# Designing a nanobody against a HicB-like antitoxin

The target is a HicB-like antitoxin protein from the Terrabacteria group of bacteria, and the sequence may cover only one domain.

Target sequence: MRRFAVVLTPDLQDGGYVVTVPSLPGCVTEGDTVEEALANAKDAIALYLQYLNDKGEVPPLDPQSIVATVEVD

Its site combines strands and loops, from Thr9 to Glu30, with a helical face carrying Leu47, Tyr48, Tyr51 and Lys55. The binder is a 117-residue nanobody whose binding loops are CDR1, CDR2 and CDR3, numbered sequentially along the chain.

Starting binder: QVQLAESGGGLVQPGGSLRLSCSASGGDGEILRTGWYRQAPGKQRELVASIMLVGYDITNYADSVKGRFTISRDNVEKRVYLEMNNLKPEDTAVYYCNAFVGVTKYWGQGTQVTVSS

A model of the two together, with the target as the first chain:
């Protein structure tokens, strides 16, 4: 219930990372370091979940996301 | 490629008000988040206010500006606004508009806001 997969993508132009949350469409934030990016992600997720709760929507419970890498020619 | 342009900065007395505007043009991707950051001399750039666009607007504000600043947007004109009221000298900074399209951050060139007696 309290775990959300996050994906940190390096920002090649500005440095740091952009953070996306696969189970929460549109939830995005950033940070200058991995530690900051994860902290900001927790805050962004909390806001998103509060918003869903205020609208009476049920957030995903214990997402079982798998993040994988594939090669393409 | 999204291009962002800020306007509305300037010099104002303490207690005054300013309205910043940011226009977005170009690009094919959907904007997921937009907002305002600021950077004062000798300090790190900090988030002032943001909107996550998830079918409706989820706003967030830095503690230092809550109750004084309001972020809003015009979906039709693709503009983002920052209404700044009760301005204080510590609000003096270059204000940057930004937007997230997917995992790419875009920034404007910045607009100077100066609050002095």
């Amino acid at each position: 219930m309290r775990r959300f997969a996050v994906v940190l993508t390096p920002d090649l132009q500005d440095g740091g990372y952009v953070v996306t949350v696969p189970s929460l469409p549109g939830c995005v934030t950033e940070g200058d370091t991995v530690e900051e990016a994860l902290a900001n992600a927790k805050d962004a997720i909390a806001l998103y979940l509060q918003y869903l709760n205020d609208k009476g929507e049920v957030p995903p419970l214990d997402p079982q996301s798998i993040v994988a890498t594939v090669e393409v020619d | 490629q999204v291009q962002l342009a800020e306007s509305g900065g300037g010099l104002v007395q303490p207690g005054g008000s300013l309205r910043l505007s940011c226009s977005a043009s170009g690009g094919d991707g959907e904007i997921l988040r937009t907002g305002w950051y600021r950077q004062a001399p000798g300090k790190q750039r900090e988030l002032v206010a943001s909107i996550m666009l998830v079918g409706y607007d989820i706003t967030n504000y830095a503690d230092s500006v809550k109750g004084r600043f309001t972020i809003s947007r015009d979906n039709v004109e693709k503009r983002v606004y920052l209404e700044m009221n009760n301005l204080k000298p510590e609000d003096t900074a270059v204000y940057y508009c930004n937007a997230f399209v997917g995992v790419t951050k875009y920034w404007g060139q910045g607009t100077q806001v100066t609050v002095s007696s």

All structures and outcomes here are computed by a prediction model, with nothing measured in a laboratory. Each trial modifies the best design so far and is compared with it.

## CDR2 and position 100

Trial 1 puts leucine in place of the binder's Val54, which touches target Gly26 and Tyr48, and tyrosine in place of Phe100, which lies against target Val18, Val28, Thr29 and Glu30. Introducing the pair lowers predicted affinity, and it is dropped. The model cannot place this binder reliably, so contacts offer no explanation.

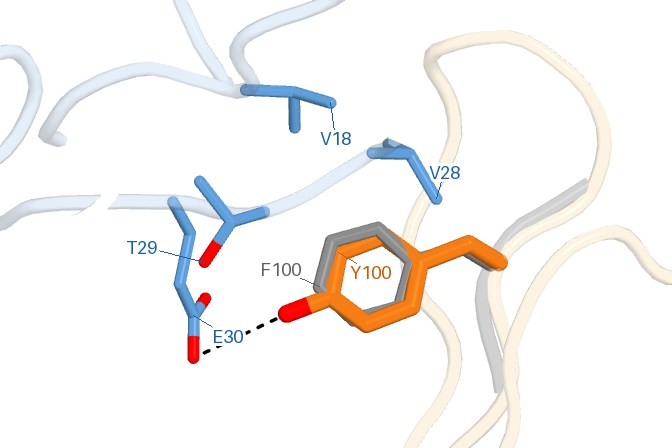
Tyrosine in place of Phe100 near target Val18, Val28, Thr29 and Glu30, with the old side chain gray, the new one orange and target residues blue. These views use one predicted model apiece and draw its polar contacts as dashes; some don't hold up in repeat predictions, and the text doesn't count them.

Trial 2 repeats tyrosine in place of Phe100, now with glycine in place of Tyr56, which rests on target Tyr51. Following these substitutions, the modelled complex is about equally stable, and neither is kept. Tyr100 hydrogen-bonds to target Glu30, and the Gly56 backbone to Tyr51. Tyrosine seems tolerable at 100, casting suspicion on Leu54 in trial 1.

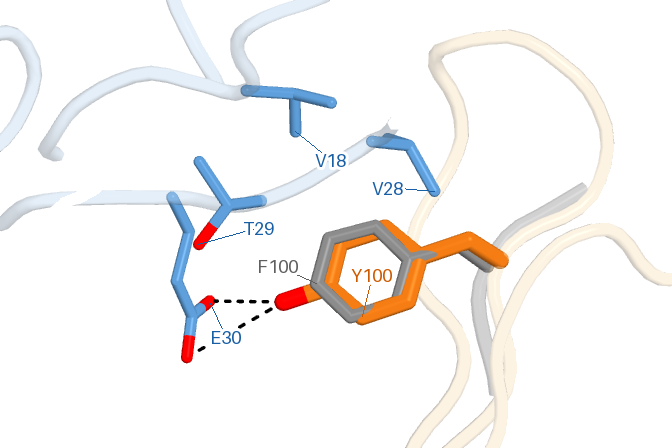
Tyrosine in place of Phe100, with target Val18, Val28, Thr29 and Glu30.

Trial 3 places tyrosine at Met52, which touches target Cys27, and glutamate at Tyr56, beside target Tyr51. For this variant, predicted binding strength persists, and the starting design stays. Tyr52 meets target Leu47 instead, while Glu56 only grazes Tyr51. Again, the ring at 56 looks dispensable.

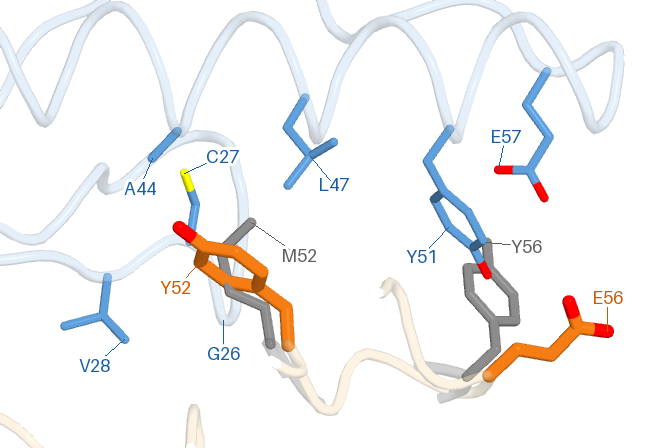
Tyrosine in place of Met52 and glutamate in place of Tyr56, with target Cys27, Leu47 and Tyr51.

Trial 4 makes one change to the binder: glycine in place of Asp57, which only brushes target Tyr51. The predicted outcome is an improvement, giving a new best design so far. The contacts do not explain it: Gly57 has no lasting partner, and binder Arg33 loses its hydrogen bonds to target Val28 and Thr29. Glycine may let CDR2 bend more comfortably.

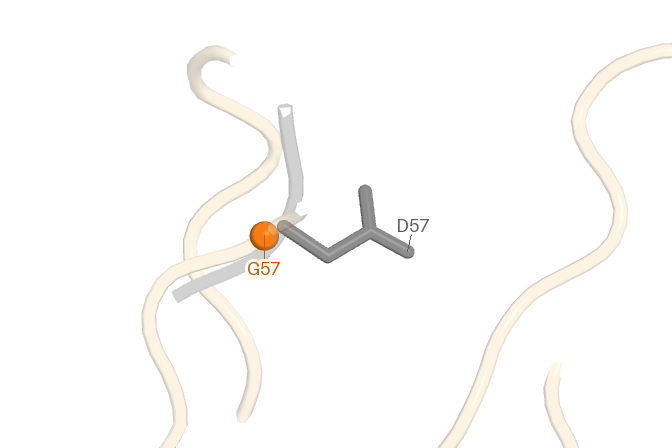
Glycine in place of Asp57, with no target residue close enough to draw.

## CDR3 and the edge of the helix

Trial 5 puts threonine in place of both Val101, which has no regular target contact, and Val103, which packs against target Thr9 and Val18. Together they greatly weaken predicted binding and are discarded. No reliable arrangement of the complex emerges. Threonine resembles valine in shape but is polar, which may spoil the nonpolar contact at 103.

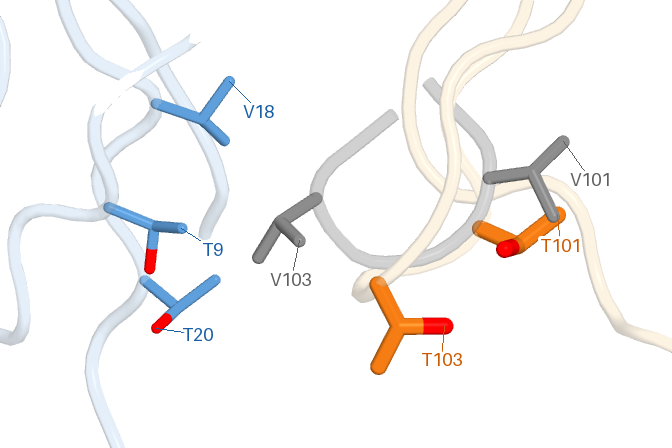
Threonine in place of Val101 and Val103, with target Thr9, Val18 and Thr20.

Trial 6 tries glutamate in place of Gly55, which lightly touches target Tyr51. In silico, this should leave affinity about the same, and it is not adopted. Binder Glu55 forms a salt bridge with target Lys55, but Val54 leaves target Gly26. Exposed salt bridges often yield little, since water already satisfies both charges.

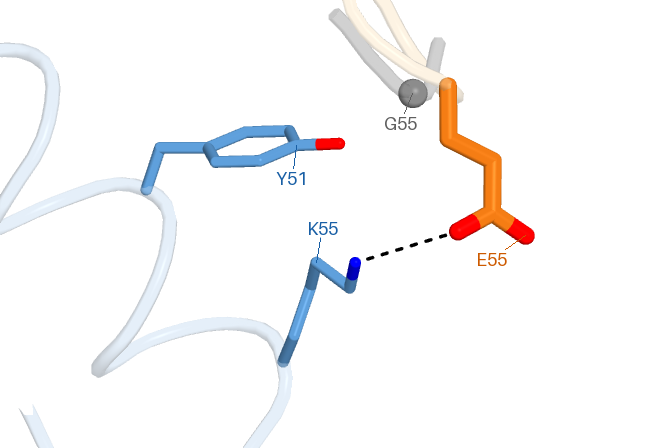
Glutamate in place of Gly55, with target Tyr51 and Lys55.

Trial 7 again uses glutamate in place of Gly55, adding leucine in place of Phe100, currently against target Val18, Val28 and Glu30. Introducing both raises predicted affinity, and both carry forward. The salt bridge returns, and Leu100 fits against target Val28, Thr29 and Glu30. Since Glu55 alone is neutral, the gain probably comes from leucine, by itself or in combination; its smaller side chain may suit the strand better.

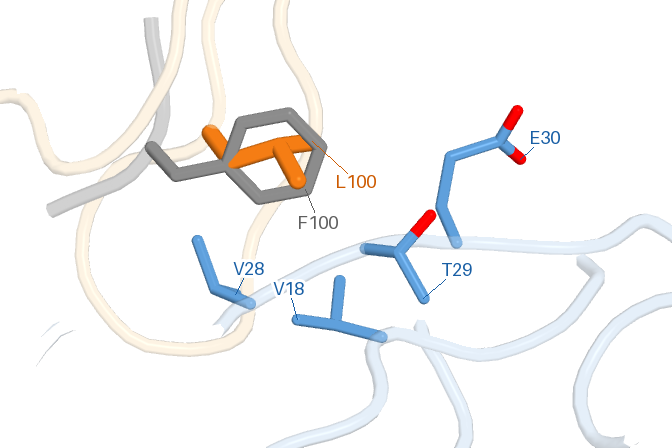
Leucine in place of Phe100, with target Val18, Val28, Thr29 and Glu30.

Trial 8 puts threonine in place of Asp28 and of Val101, neither in steady contact, and glutamate in place of Gly102, which grazes target Val18. Following these substitutions, the modelled complex is more stable, and all three are kept. Glu102 reaches target Thr20, Thr101 skims Val18 and Val28, and Thr28 stays clear. Binder Thr104 gains a hydrogen bond to target Asp11, and Lys105 shifts a salt bridge from Glu30 to Asp11. Credit cannot be divided, but the tolerance of Thr101 points to Thr103 as the problem in trial 5.

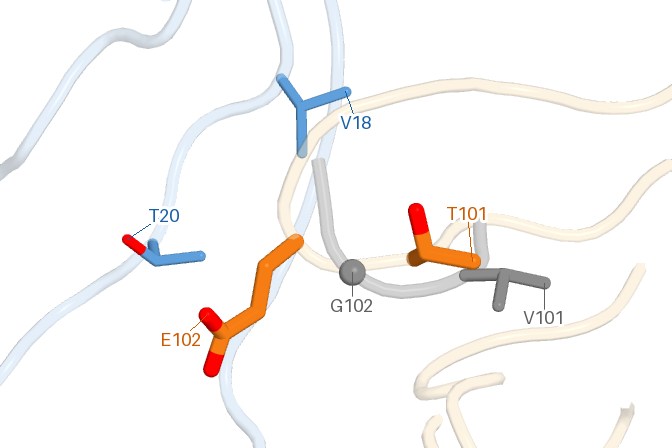
Glutamate in place of Gly102 and threonine in place of Val101, with target Val18 and Thr20.

## The helical face

Trial 9 has tyrosine in place of Leu32, which touches target Val28; leucine in place of Ile58, which lies on target Leu47, Tyr48 and Tyr51; and tyrosine in place of Thr104, hydrogen-bonded to target Asp11. For this variant, predicted binding strength shrinks, so it is set aside. Positions 32 and 58 keep their partners. Tyr104 leans on target Asp11 and Gln13 without the hydrogen bond, and Lys105 trades its Asp11 salt bridge for one with Glu30. Those losses at Asp11 may be the cost.

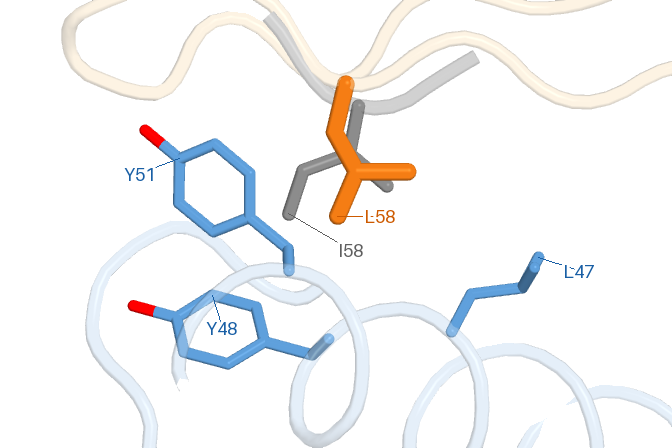
Leucine in place of Ile58, with target Leu47, Tyr48 and Tyr51.

Trial 10 changes the binder twice: phenylalanine in place of Glu55, the partner of target Lys55, and serine in place of Gly57, now just touching target Tyr51. The predicted outcome is a decline, and neither stays. Phe55 contacts target Tyr48, Tyr51 and Leu52, and Ser57 hydrogen-bonds to Tyr51, but the salt bridge and the Tyr56 backbone bond disappear. The added contacts may not repay these losses, or the loss of glycine's flexibility.

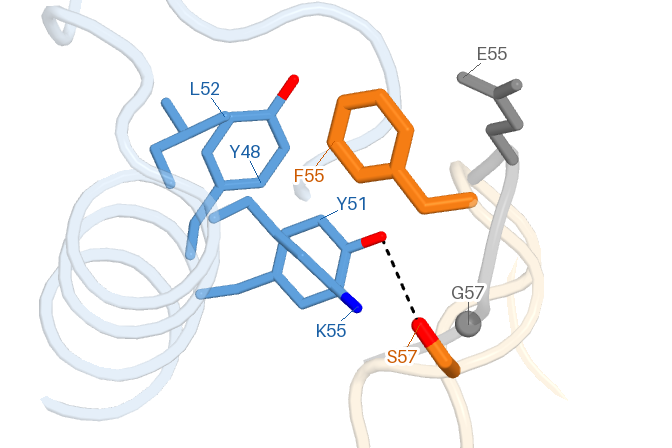
Phenylalanine in place of Glu55 and serine in place of Gly57, with target Tyr48, Tyr51, Leu52 and Lys55.

Trial 11 puts alanine in place of Tyr56, which touches target Lys55 and bonds through its backbone to Tyr51; tryptophan in place of Ile58, on the helix; and phenylalanine in place of Tyr106, which grazes target Gln13. The set sharply weakens predicted binding and is rejected. Phe106 changes little, Ala56 scarcely reaches Tyr51, Trp58 misses Leu47, and binder Met52 leaves target Cys27. Since position 56 has accepted other residues, bulky tryptophan displacing CDR2 is the likelier cause.

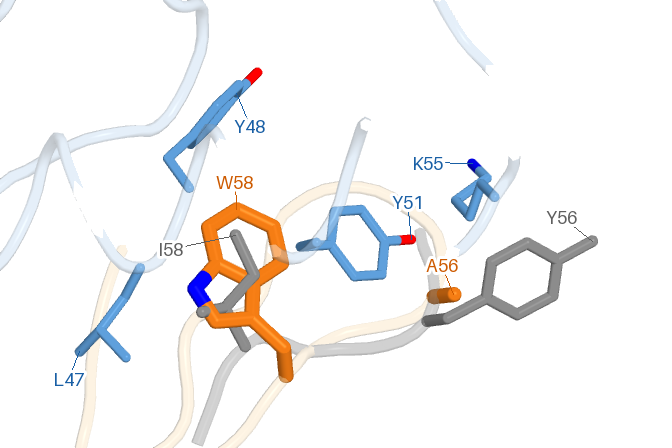
Tryptophan in place of Ile58 and alanine in place of Tyr56, with target Leu47, Tyr48, Tyr51 and Lys55.

## The strands and their acidic residues

Trial 12 uses phenylalanine in place of Leu32, beside target Val28, and tyrosine in place of Lys105, which forms salt bridges with target Asp11 and Asp14. In silico, this should lower affinity greatly, and the pair is dropped. Phe32 keeps Val28 and adds Gly26. Tyr105 still touches both aspartates and bonds to the target's Gly16 backbone, but it has no positive charge to offer, and binder Trp107 loses its bond to Asp14. The missing charge probably dominates.

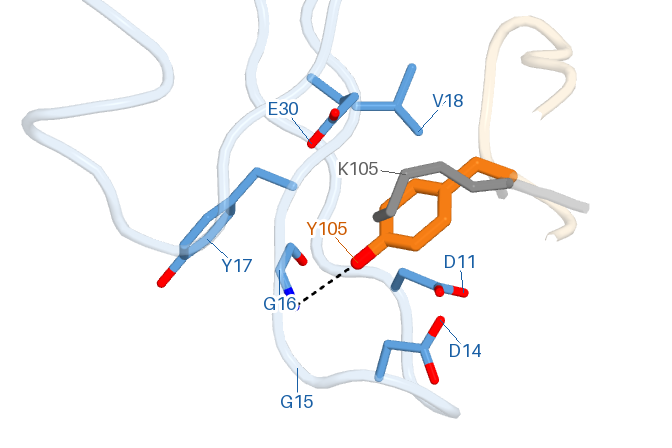
Tyrosine in place of Lys105, with target Asp11, Asp14, Gly16, Val18 and Glu30.

Trial 13 puts glutamate in place of Leu100, which covers target Val28, Thr29 and Glu30, and tyrosine in place of Val103, which touches target Thr9. Introducing them lowers predicted affinity by a large margin, so neither is retained. Tyr103 still meets Thr9, but Glu100 leaves Val28 and Thr29 and sits close to the like-charged Glu30. Repulsion and lost packing are plausible causes, though tyrosine may contribute.

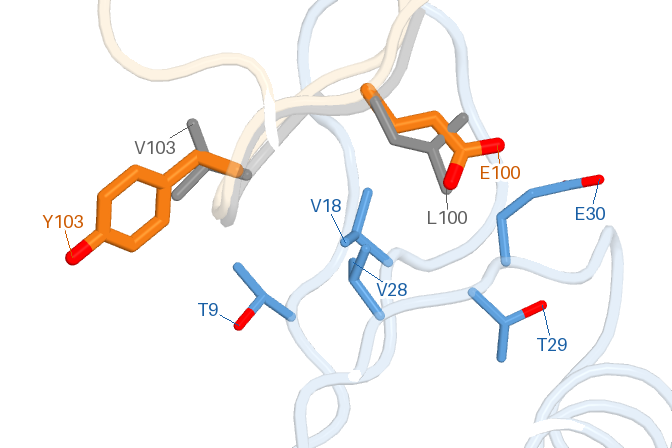
Glutamate in place of Leu100 and tyrosine in place of Val103, with target Thr9, Val28, Thr29 and Glu30.

## CDR1 and CDR2

Trial 14 has valine in place of Thr34, which lacks a steady target contact, and glycine in place of Tyr56, next to target Tyr51 and Lys55. Following these substitutions, the modelled complex is about as stable, and the best design so far stands. Neither new residue holds the target, but the backbone of binder Glu55 takes over the bond to Tyr51, perhaps compensating.

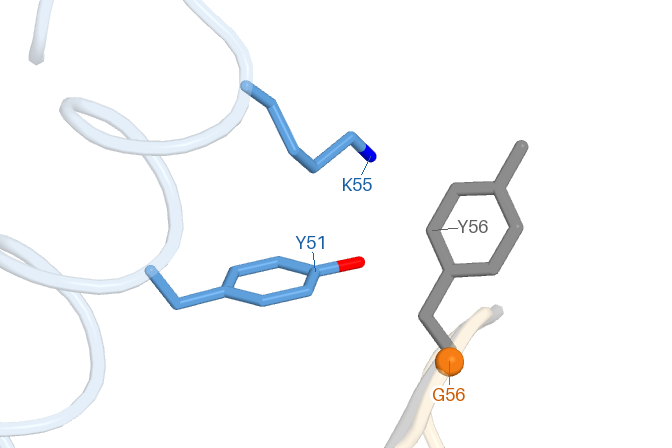
Glycine in place of Tyr56, with target Tyr51 and Lys55.

Trial 15 tries alanine in place of Gly29, which makes no lasting contact with the target. For this variant, predicted binding strength holds, and glycine stays. Ala29 finds no partner either, so the added methyl group probably has little to affect.

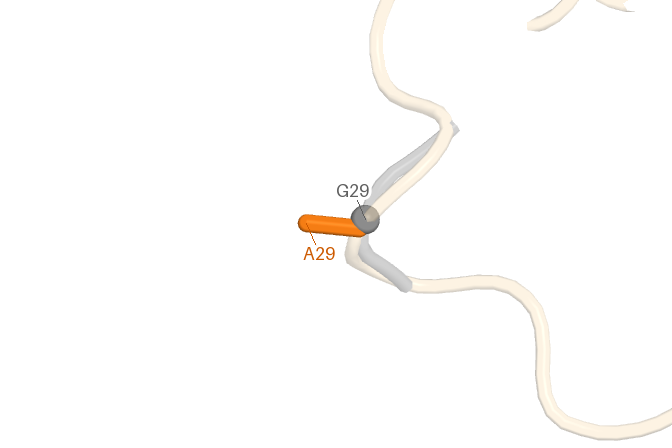
Alanine in place of Gly29, with no target residue near enough to show.

Trial 16 changes the binder with glutamine in place of Met52, on target Cys27; aspartate in place of Val54, on target Gly26 and Tyr51; and glutamate in place of Ile58, on the helix. The predicted outcome is a steep decline, and all are discarded. Gln52 and Asp54 only skim the target, Glu58 loses Tyr48, and the Glu55 salt bridge breaks. Polar groups probably shed water too reluctantly to cover this largely nonpolar surface.

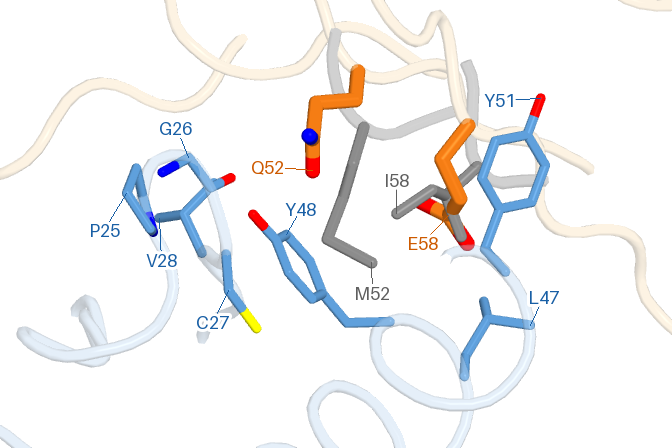
Glutamine in place of Met52 and glutamate in place of Ile58, with target Cys27, Leu47, Tyr48 and Tyr51.

## The whole interface

The overall best design comes from trial 8 and carries Thr28, Glu55, Gly57, Leu100, Thr101 and Glu102. It is predicted to bind far better than the start, with a confidently modelled interface.

Final binder: QVQLAESGGGLVQPGGSLRLSCSASGGTGEILRTGWYRQAPGKQRELVASIMLVEYGITNYADSVKGRFTISRDNVEKRVYLEMNNLKPEDTAVYYCNALTEVTKYWGQGTQVTVSS

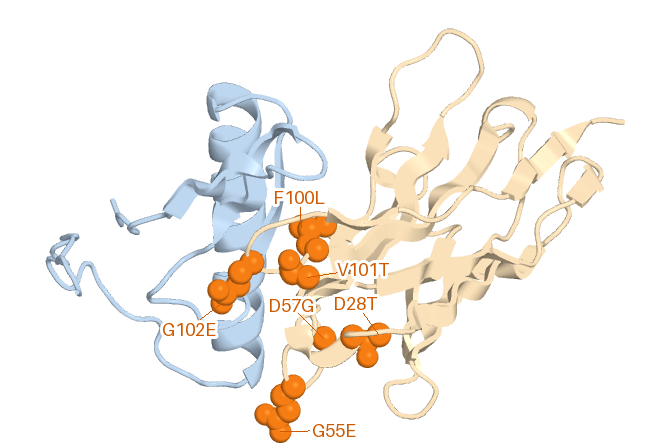
The final complex, with the target pale blue, the binder pale orange and side chains that differ from the start as orange spheres.

On the target's helix and neighboring loop, the predictions favor moderately sized nonpolar side chains at binder positions 52, 54 and 58, covering Gly26, Cys27, Leu47, Tyr48 and Tyr51. They favor glycine at 57 and accommodate Glu55 opposite target Lys55, while position 56 is permissive.

On the strands, they favor Leu100 against target Val28, Thr29 and Glu30, with Val103 by Thr9 and Glu102 by Thr20. The acidic Asp11 and Asp14 appear to want the positive charge of binder Lys105, supported by hydrogen bonds from Thr104 and Trp107.

The changes to avoid, all inferred from combined substitutions, are a negative charge at 100, an uncharged residue at 105, threonine at 103, tryptophan at 58, and polar replacements across the nonpolar face of CDR2.